# Side-chain swaps in a nanobody against a bacterial cupin domain

The target is a bacterial quercetin 2,3-dioxygenase C-terminal cupin domain-containing protein: MVPDREGIAPRYEQKTFPDADKRGRLRLVGSSDGRDGSVVIHQDVELFAAILNAGEQVTLPLSTGRKAWLQVVRGTVAMNGQELDVGDGAAIEGEPTLTATAKVDGTEILVFDLP

The starting binder is a 126-residue nanobody: QVQLQESGGGLVQAGGSLRLSCAASERTRRGYPIGWFRQGPGKEREFAAAIIWYDGKTYYADSVKGRFTISRDNDKNTVYLQMNSLKPDDTAVYYCAALPGYTNNNPSIESHYDYWGQGTQVTVSS

Co-folded model of the target and the binder:
Amino acid sequence: MVPDREGIAPRYEQKTFPDADKRGRLRLVGSSDGRDGSVVIHQDVELFAAILNAGEQVTLPLSTGRKAWLQVVRGTVAMNGQELDVGDGAAIEGEPTLTATAKVDGTEILVFDLP
Amino acid sequence: QVQLQESGGGLVQAGGSLRLSCAASERTRRGYPIGWFRQGPGKEREFAAAIIWYDGKTYYADSVKGRFTISRDNDKNTVYLQMNSLKPDDTAVYYCAALPGYTNNNPSIESHYDYWGQGTQVTVSS
Repeated sequence: MVPDREGIAPRYEQKTFPDADKRGRLRLVGSSDGRDGSVVIHQDVELFAAILNAGEQVTLPLSTGRKAWLQVVRGTVAMNGQELDVGDGAAIEGEPTLTATAKVDGTEILVFDLP
Repeated sequence: QVQLQESGGGLVQAGGSLRLSCAASERTRRGYPIGWFRQGPGKEREFAAAIIWYDGKTYYADSVKGRFTISRDNDKNTVYLQMNSLKPDDTAVYYCAALPGYTNNNPSIESHYDYWGQGTQVTVSS
């Protein structure tokens, strides 16, 4: 699944979020209302970024009826037990959580919370 | 965006108990982890306890384990810190803080917390 509204990915890429801000956690970088210093997205979407060292894990709870997409920017991650390498992406729906565990240091991911 | 308001601080005798409250002005679909940090006289601020909102998992600094209990009330959007068997060393300004990330990792990392309350004074007399 790929974002289908103009401005989502390019706007995030044009706004600087320091690496320290994304280290070891999912950082909200895009949202419909711009909360937490995120970029405003003109649809019902939340975008998160994380930079993880090997063994670090992040979890995104998913509300009923929502889906998620995880995109690997760098490194290797296991998403709910499925291993993904750089450039890979995967969708989750119908599950209560997305759990991502980095397999190598410096793994960077984007996670989209979608309707 | 999130505003945090602590309450419940005060003066208490050693061995006594006190309950701090942290009311959050906003809850997202998932809730943010809430942590308690404290800063004693002449000391650096340090982690005391945290709760992960969505699953209720709790974390404690070694110095407070067994004496402090963190809990939440989802209906009131409030986190509590029950402090029992208080010692003079527990004297500090206690801050609640919100972590707008979602992680199973270590919620004791102060720099991950973006939102902070103003603090409430706890004084434990001997």

The site spans target strands carrying E46, F48, E56–P61 and D113, and loops carrying R23–L26, R35 and D36. The binder's CDR1 reaches the acidic residues, CDR2 rests against T59 and P61, and CDR3 lies along R23–R25 and E56–P61. Numbering is sequential along each chain, not by an antibody scheme.

All structures and binding outcomes here are computed predictions, not measurements. Each variant is built on and compared with the working design, the best so far, which is initially the starting binder. Swaps always name binder residues.

## 1. G101→L

When G101→L is introduced into CDR3, predicted binding is greatly weakened. The glycine only grazes target R25 and L26, and the leucine variant has no reliable bound position. There may be no room for a side chain, or the loop may need glycine's backbone freedom.

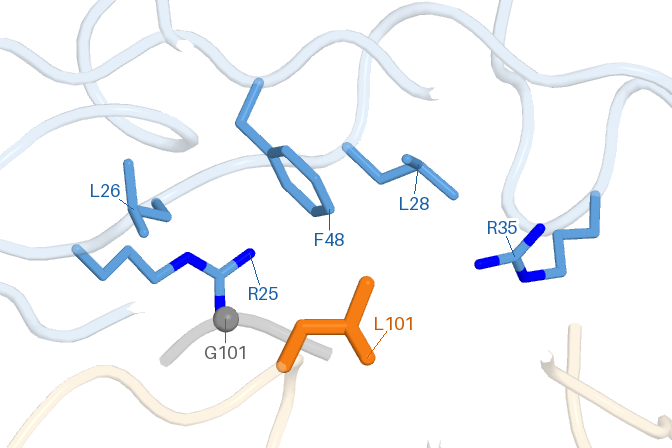
G101→L is shown near target R25, L26 and F48, with the old side chain gray, the new one orange and target residues blue. Here and below, any dashes link polar atoms that lie close in one sampled model; a bond that most other predictions lack is treated as absent in the text.

## 2. Y54→T

The likely effect of Y54→T in CDR2 is that binding gets neither stronger nor weaker. Tyrosine packs against target T59 and P61, whereas threonine just brushes T59. Binder R29 also loses its salt bridge to target E46, along with an unfavorable approach to target R66. The ring appears dispensable, but the swap is not kept.

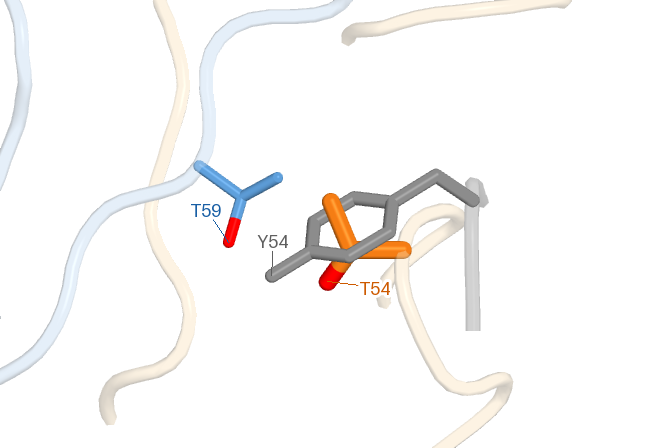
Y54→T is shown beside target T59, with the old binder overlaid on the new pose.

## 3. T103→L

When T103→L is introduced into CDR3, the modelled complex is much weaker. Threonine hydrogen-bonds to the backbone of target G24 and packs against R25. The variant cannot be placed with confidence, perhaps because the larger, nonpolar leucine fits poorly against the target backbone.

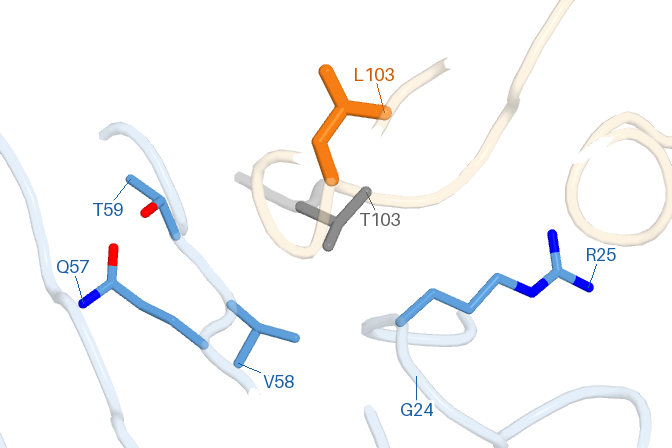
T103→L is shown among target G24, R25 and Q57–T59.

## 4. D114→Y

The D114→Y form is predicted to perform far worse than the working design. This CDR3 aspartate forms a salt bridge with target R25, which a bulky, neutral tyrosine cannot reproduce. No dependable pose emerges, suggesting that the charge pair helps anchor the loop.

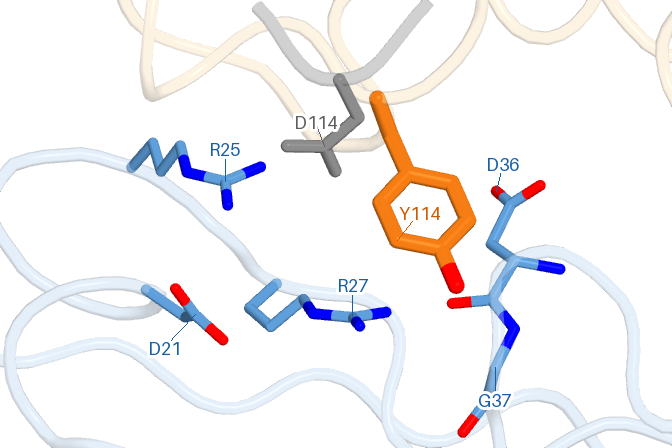
D114→Y is shown near target R25, R27 and D36.

## 5. R30→Y + Y32→L + P100→R + H112→N

For the R30→Y + Y32→L + P100→R + H112→N variant, the interface is expected to bind far worse. In CDR1, the swaps remove R30's salt bridges to target E46 and D113 and Y32's hydrogen bond to target D36. In CDR3, they put a positive charge near target R25 and replace a histidine bonded to the target R23 backbone. The resulting pose is uncertain, and no single swap can be blamed.

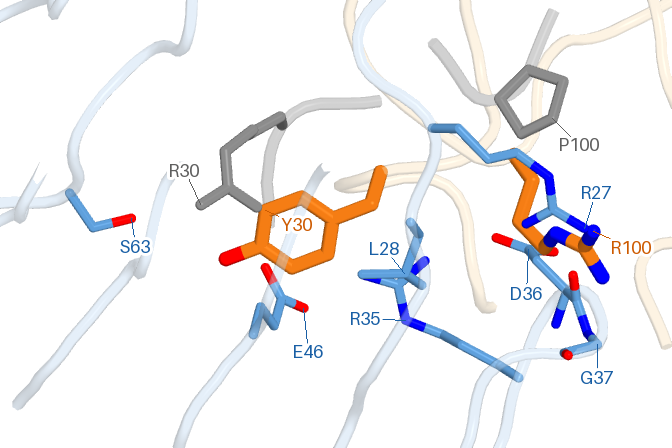
R30→Y and P100→R are shown near target R35, D36 and E46, with the variant overlaid on the earlier pose.

## 6. Y54→K

With Y54→K, the predicted association seems to deteriorate sharply. The packing against target T59 and P61 gives way to an unresolved binding mode. Since threonine is tolerated, losing the ring is an unlikely explanation; lysine's charge or length may suit this uncharged patch poorly.

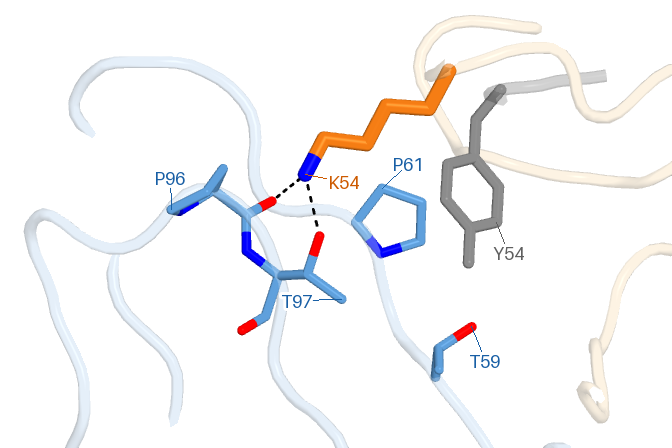
Y54→K is shown beside target T59, P61, P96 and T97.

## 7. Y32→H

When Y32→H is introduced into CDR1, predicted binding is weakened. Tyrosine both packs against target D36 and hydrogen-bonds to it. Histidine can also donate a hydrogen bond, but its shorter reach may be insufficient, though the pose is too uncertain to confirm this.

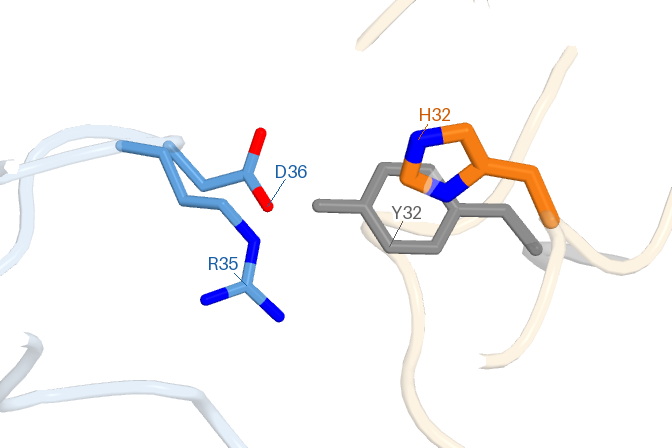
Y32→H is shown next to target R35 and D36.

## 8. Y32→K + T103→V + D114→E + Y115→W

The likely effect of Y32→K + T103→V + D114→E + Y115→W is that binding gets much weaker. Both tyrosines that hydrogen-bond to target D36 are replaced, valine lacks the hydroxyl that threonine offers the target G24 backbone, and the acid facing target R25 is lengthened. Several swaps are conservative, yet together they yield no trustworthy pose, and their effects cannot be separated.

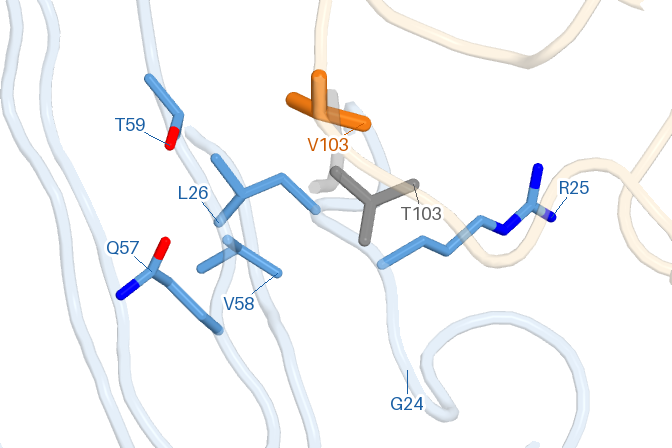
T103→V is shown near target G24, R25 and Q57–T59, with the variant overlaid on the earlier pose.

## 9. Y32→L + G101→K + N104→G + D114→G

When Y32→L + G101→K + N104→G + D114→G is introduced, the computed complex is far weaker and poorly defined. The binder gives up side chains that bond to target D36, R25 and, through N104, Q57 and T59. It also gains a lysine near target R25. Any of these changes could contribute.

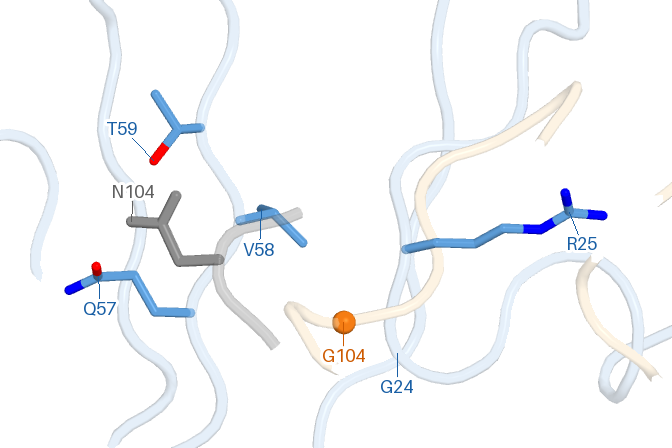
N104→G is shown beside target Q57–T59, with the variant overlaid on the earlier pose.

## 10. Y54→F

The Y54→F form is predicted to perform on a par with the working design. Without its hydroxyl, the ring still packs against target P61 and trades T59 for T97. The hydroxyl apparently adds little, and the working design stays as it is.

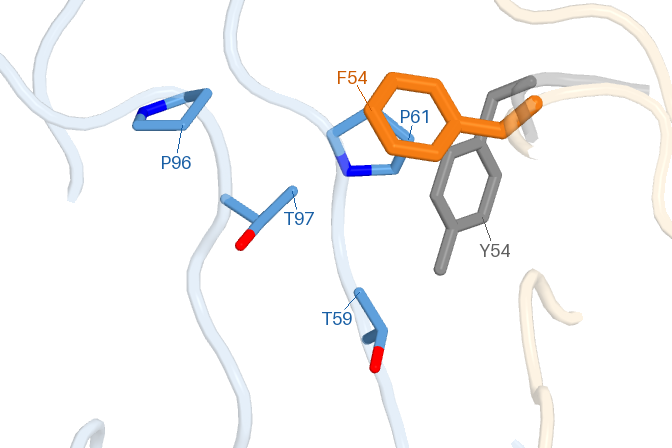
Y54→F is shown beside target T59, P61, P96 and T97.

## 11. G101→V

For the G101→V variant, the modelled interface binds far worse. Glycine's light touch on target R25 and L26 is replaced by no settled arrangement. Valine is smaller than leucine yet also fails, supporting the idea that space or backbone geometry is restricted here.

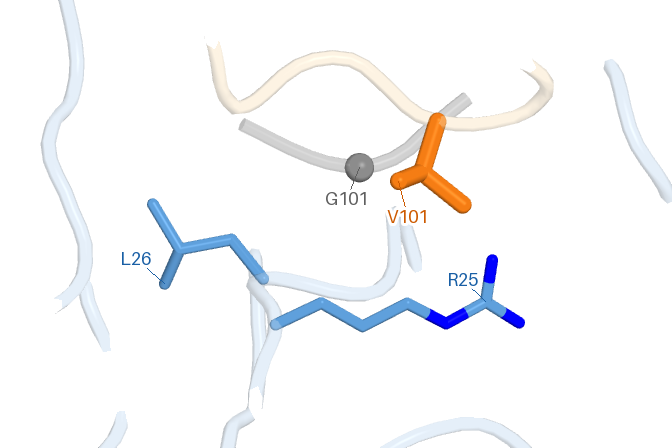
G101→V is shown next to target R25 and L26.

## 12. Y115→E

With Y115→E in CDR3, the predicted association seems to deteriorate severely. Tyrosine packs against target D36 and hydrogen-bonds to it. Glutamate would instead set one negative charge against another, a plausible reason why no convincing pose is found.

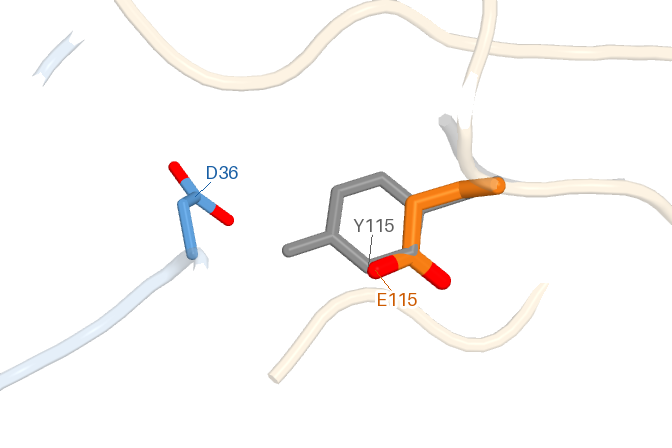
Y115→E is shown near target D36, with the variant overlaid on the earlier pose.

## 13. P100→G

When P100→G is introduced into CDR3, predicted binding is greatly improved. Proline only skims target R25, L26 and D36, whereas glycine makes a backbone hydrogen bond to R25. Binder Y54 also gains packing against target T97. Removing proline's ring frees the backbone and restores its NH, which probably lets the loop settle against the target. This variant becomes the working design.

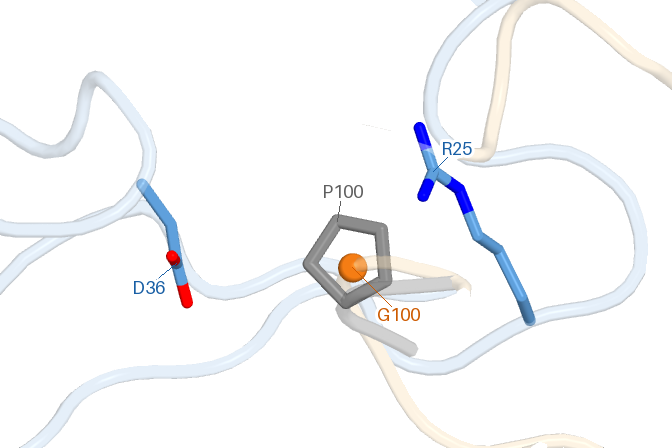
P100→G is shown between target R25 and D36.

## 14. Y54→F + N105→T + P107→L + I109→R

The likely effect of Y54→F + N105→T + P107→L + I109→R is that binding gets stronger. F54 packs against target P61 as well as T59 and T97. In CDR3, T105 keeps asparagine's hydrogen bond to the target Q57 backbone and packs against E56 and Q57. It loses the bond to the target G24 backbone, but binder N106 takes this over and also bonds to target E56.

Binder R109 brings a positive charge just within reach of target E56, while position 107 has no steady contact before or after. Binder N104 loses a bond to the target T59 backbone. The gain cannot be assigned to one swap, and all four pass into the working design.

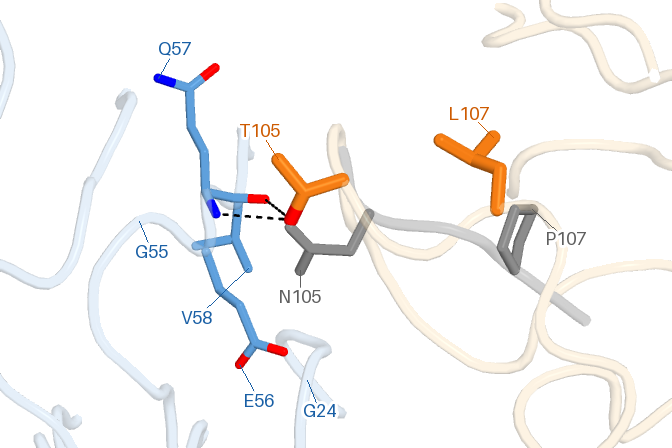
N105→T and P107→L are shown near target G24 and G55–V58.

## 15. G101→Y

When G101→Y is introduced, the predicted complex is much weaker. Glycine now lightly contacts only target L26, and the tyrosine variant cannot be positioned reliably. Even with a second glycine beside it, this position seems unable to accept bulk, so G101 stays.

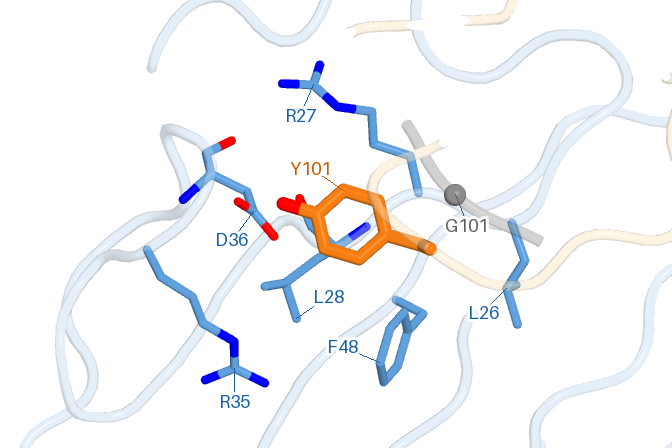
G101→Y is shown near target L26, L28 and F48, with the variant overlaid on the earlier pose.

## 16. H112→L

The H112→L form is predicted to perform better than the working design. Leucine keeps histidine's backbone hydrogen bond and packing with target R25, but loses the bond to the R23 backbone and the packing on G24. Binder N106 gains packing against target E56, while binder T103 loses its contacts with target G24 and R25. Leucine may suit the aliphatic stem of target R25, although the contacts do not clearly explain the gain. The swap is kept.

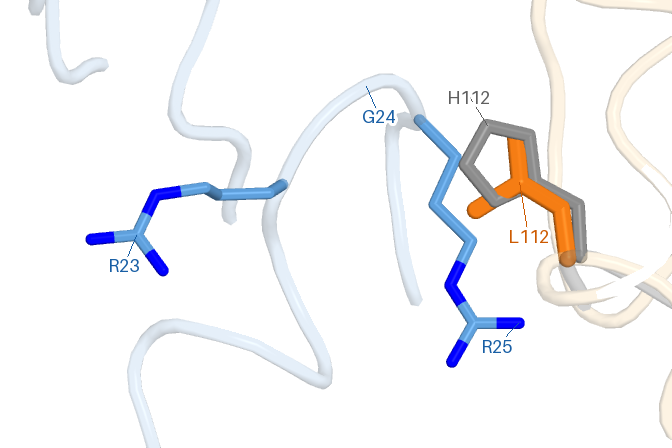
H112→L is shown beside target R23, G24 and R25.

## The final design

The best design overall carries Y54→F + P100→G + N105→T + P107→L + I109→R + H112→L. It has a confidently modelled interface and is predicted to bind far better than the starting binder.

Its sequence is: QVQLQESGGGLVQAGGSLRLSCAASERTRRGYPIGWFRQGPGKEREFAAAIIWFDGKTYYADSVKGRFTISRDNDKNTVYLQMNSLKPDDTAVYYCAALGGYTNTNLSRESLYDYWGQGTQVTVSS

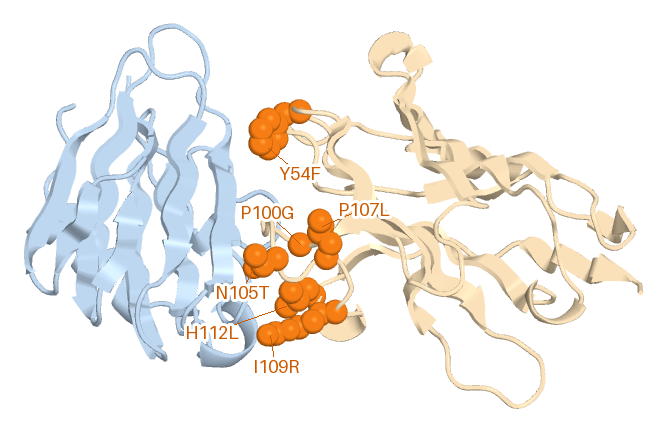
The whole final complex is shown with the target pale blue, the binder pale orange and the side chains that differ from the start as orange spheres.

## What this target wants from a binder

The predictions favor a CDR3 that fits closely around target R25. On the binder, this means glycines at 100 and 101, an aspartate at 114 for the salt bridge, and a leucine at 112 for packing. Small polar residues at binder positions 104–106 supply hydrogen bonds to target G24, E56, Q57 and T59, and binder Y102 packs against target L60 and P61.

Target D36 favors the binder's tyrosines at 32 and 115. In the final model, binder R29 pairs with target E46, R30 with target E46 and D113, and R109 with target E56, though none of these arginines is tested alone. Binder position 54 accepts an aromatic ring or a threonine.

The predictions argue against proline at binder position 100, added bulk at 101, leucine at 103 and lysine at 54. They also disfavor histidine at 32, tyrosine in place of the acid at 114, and a negative charge at 115 facing target D36.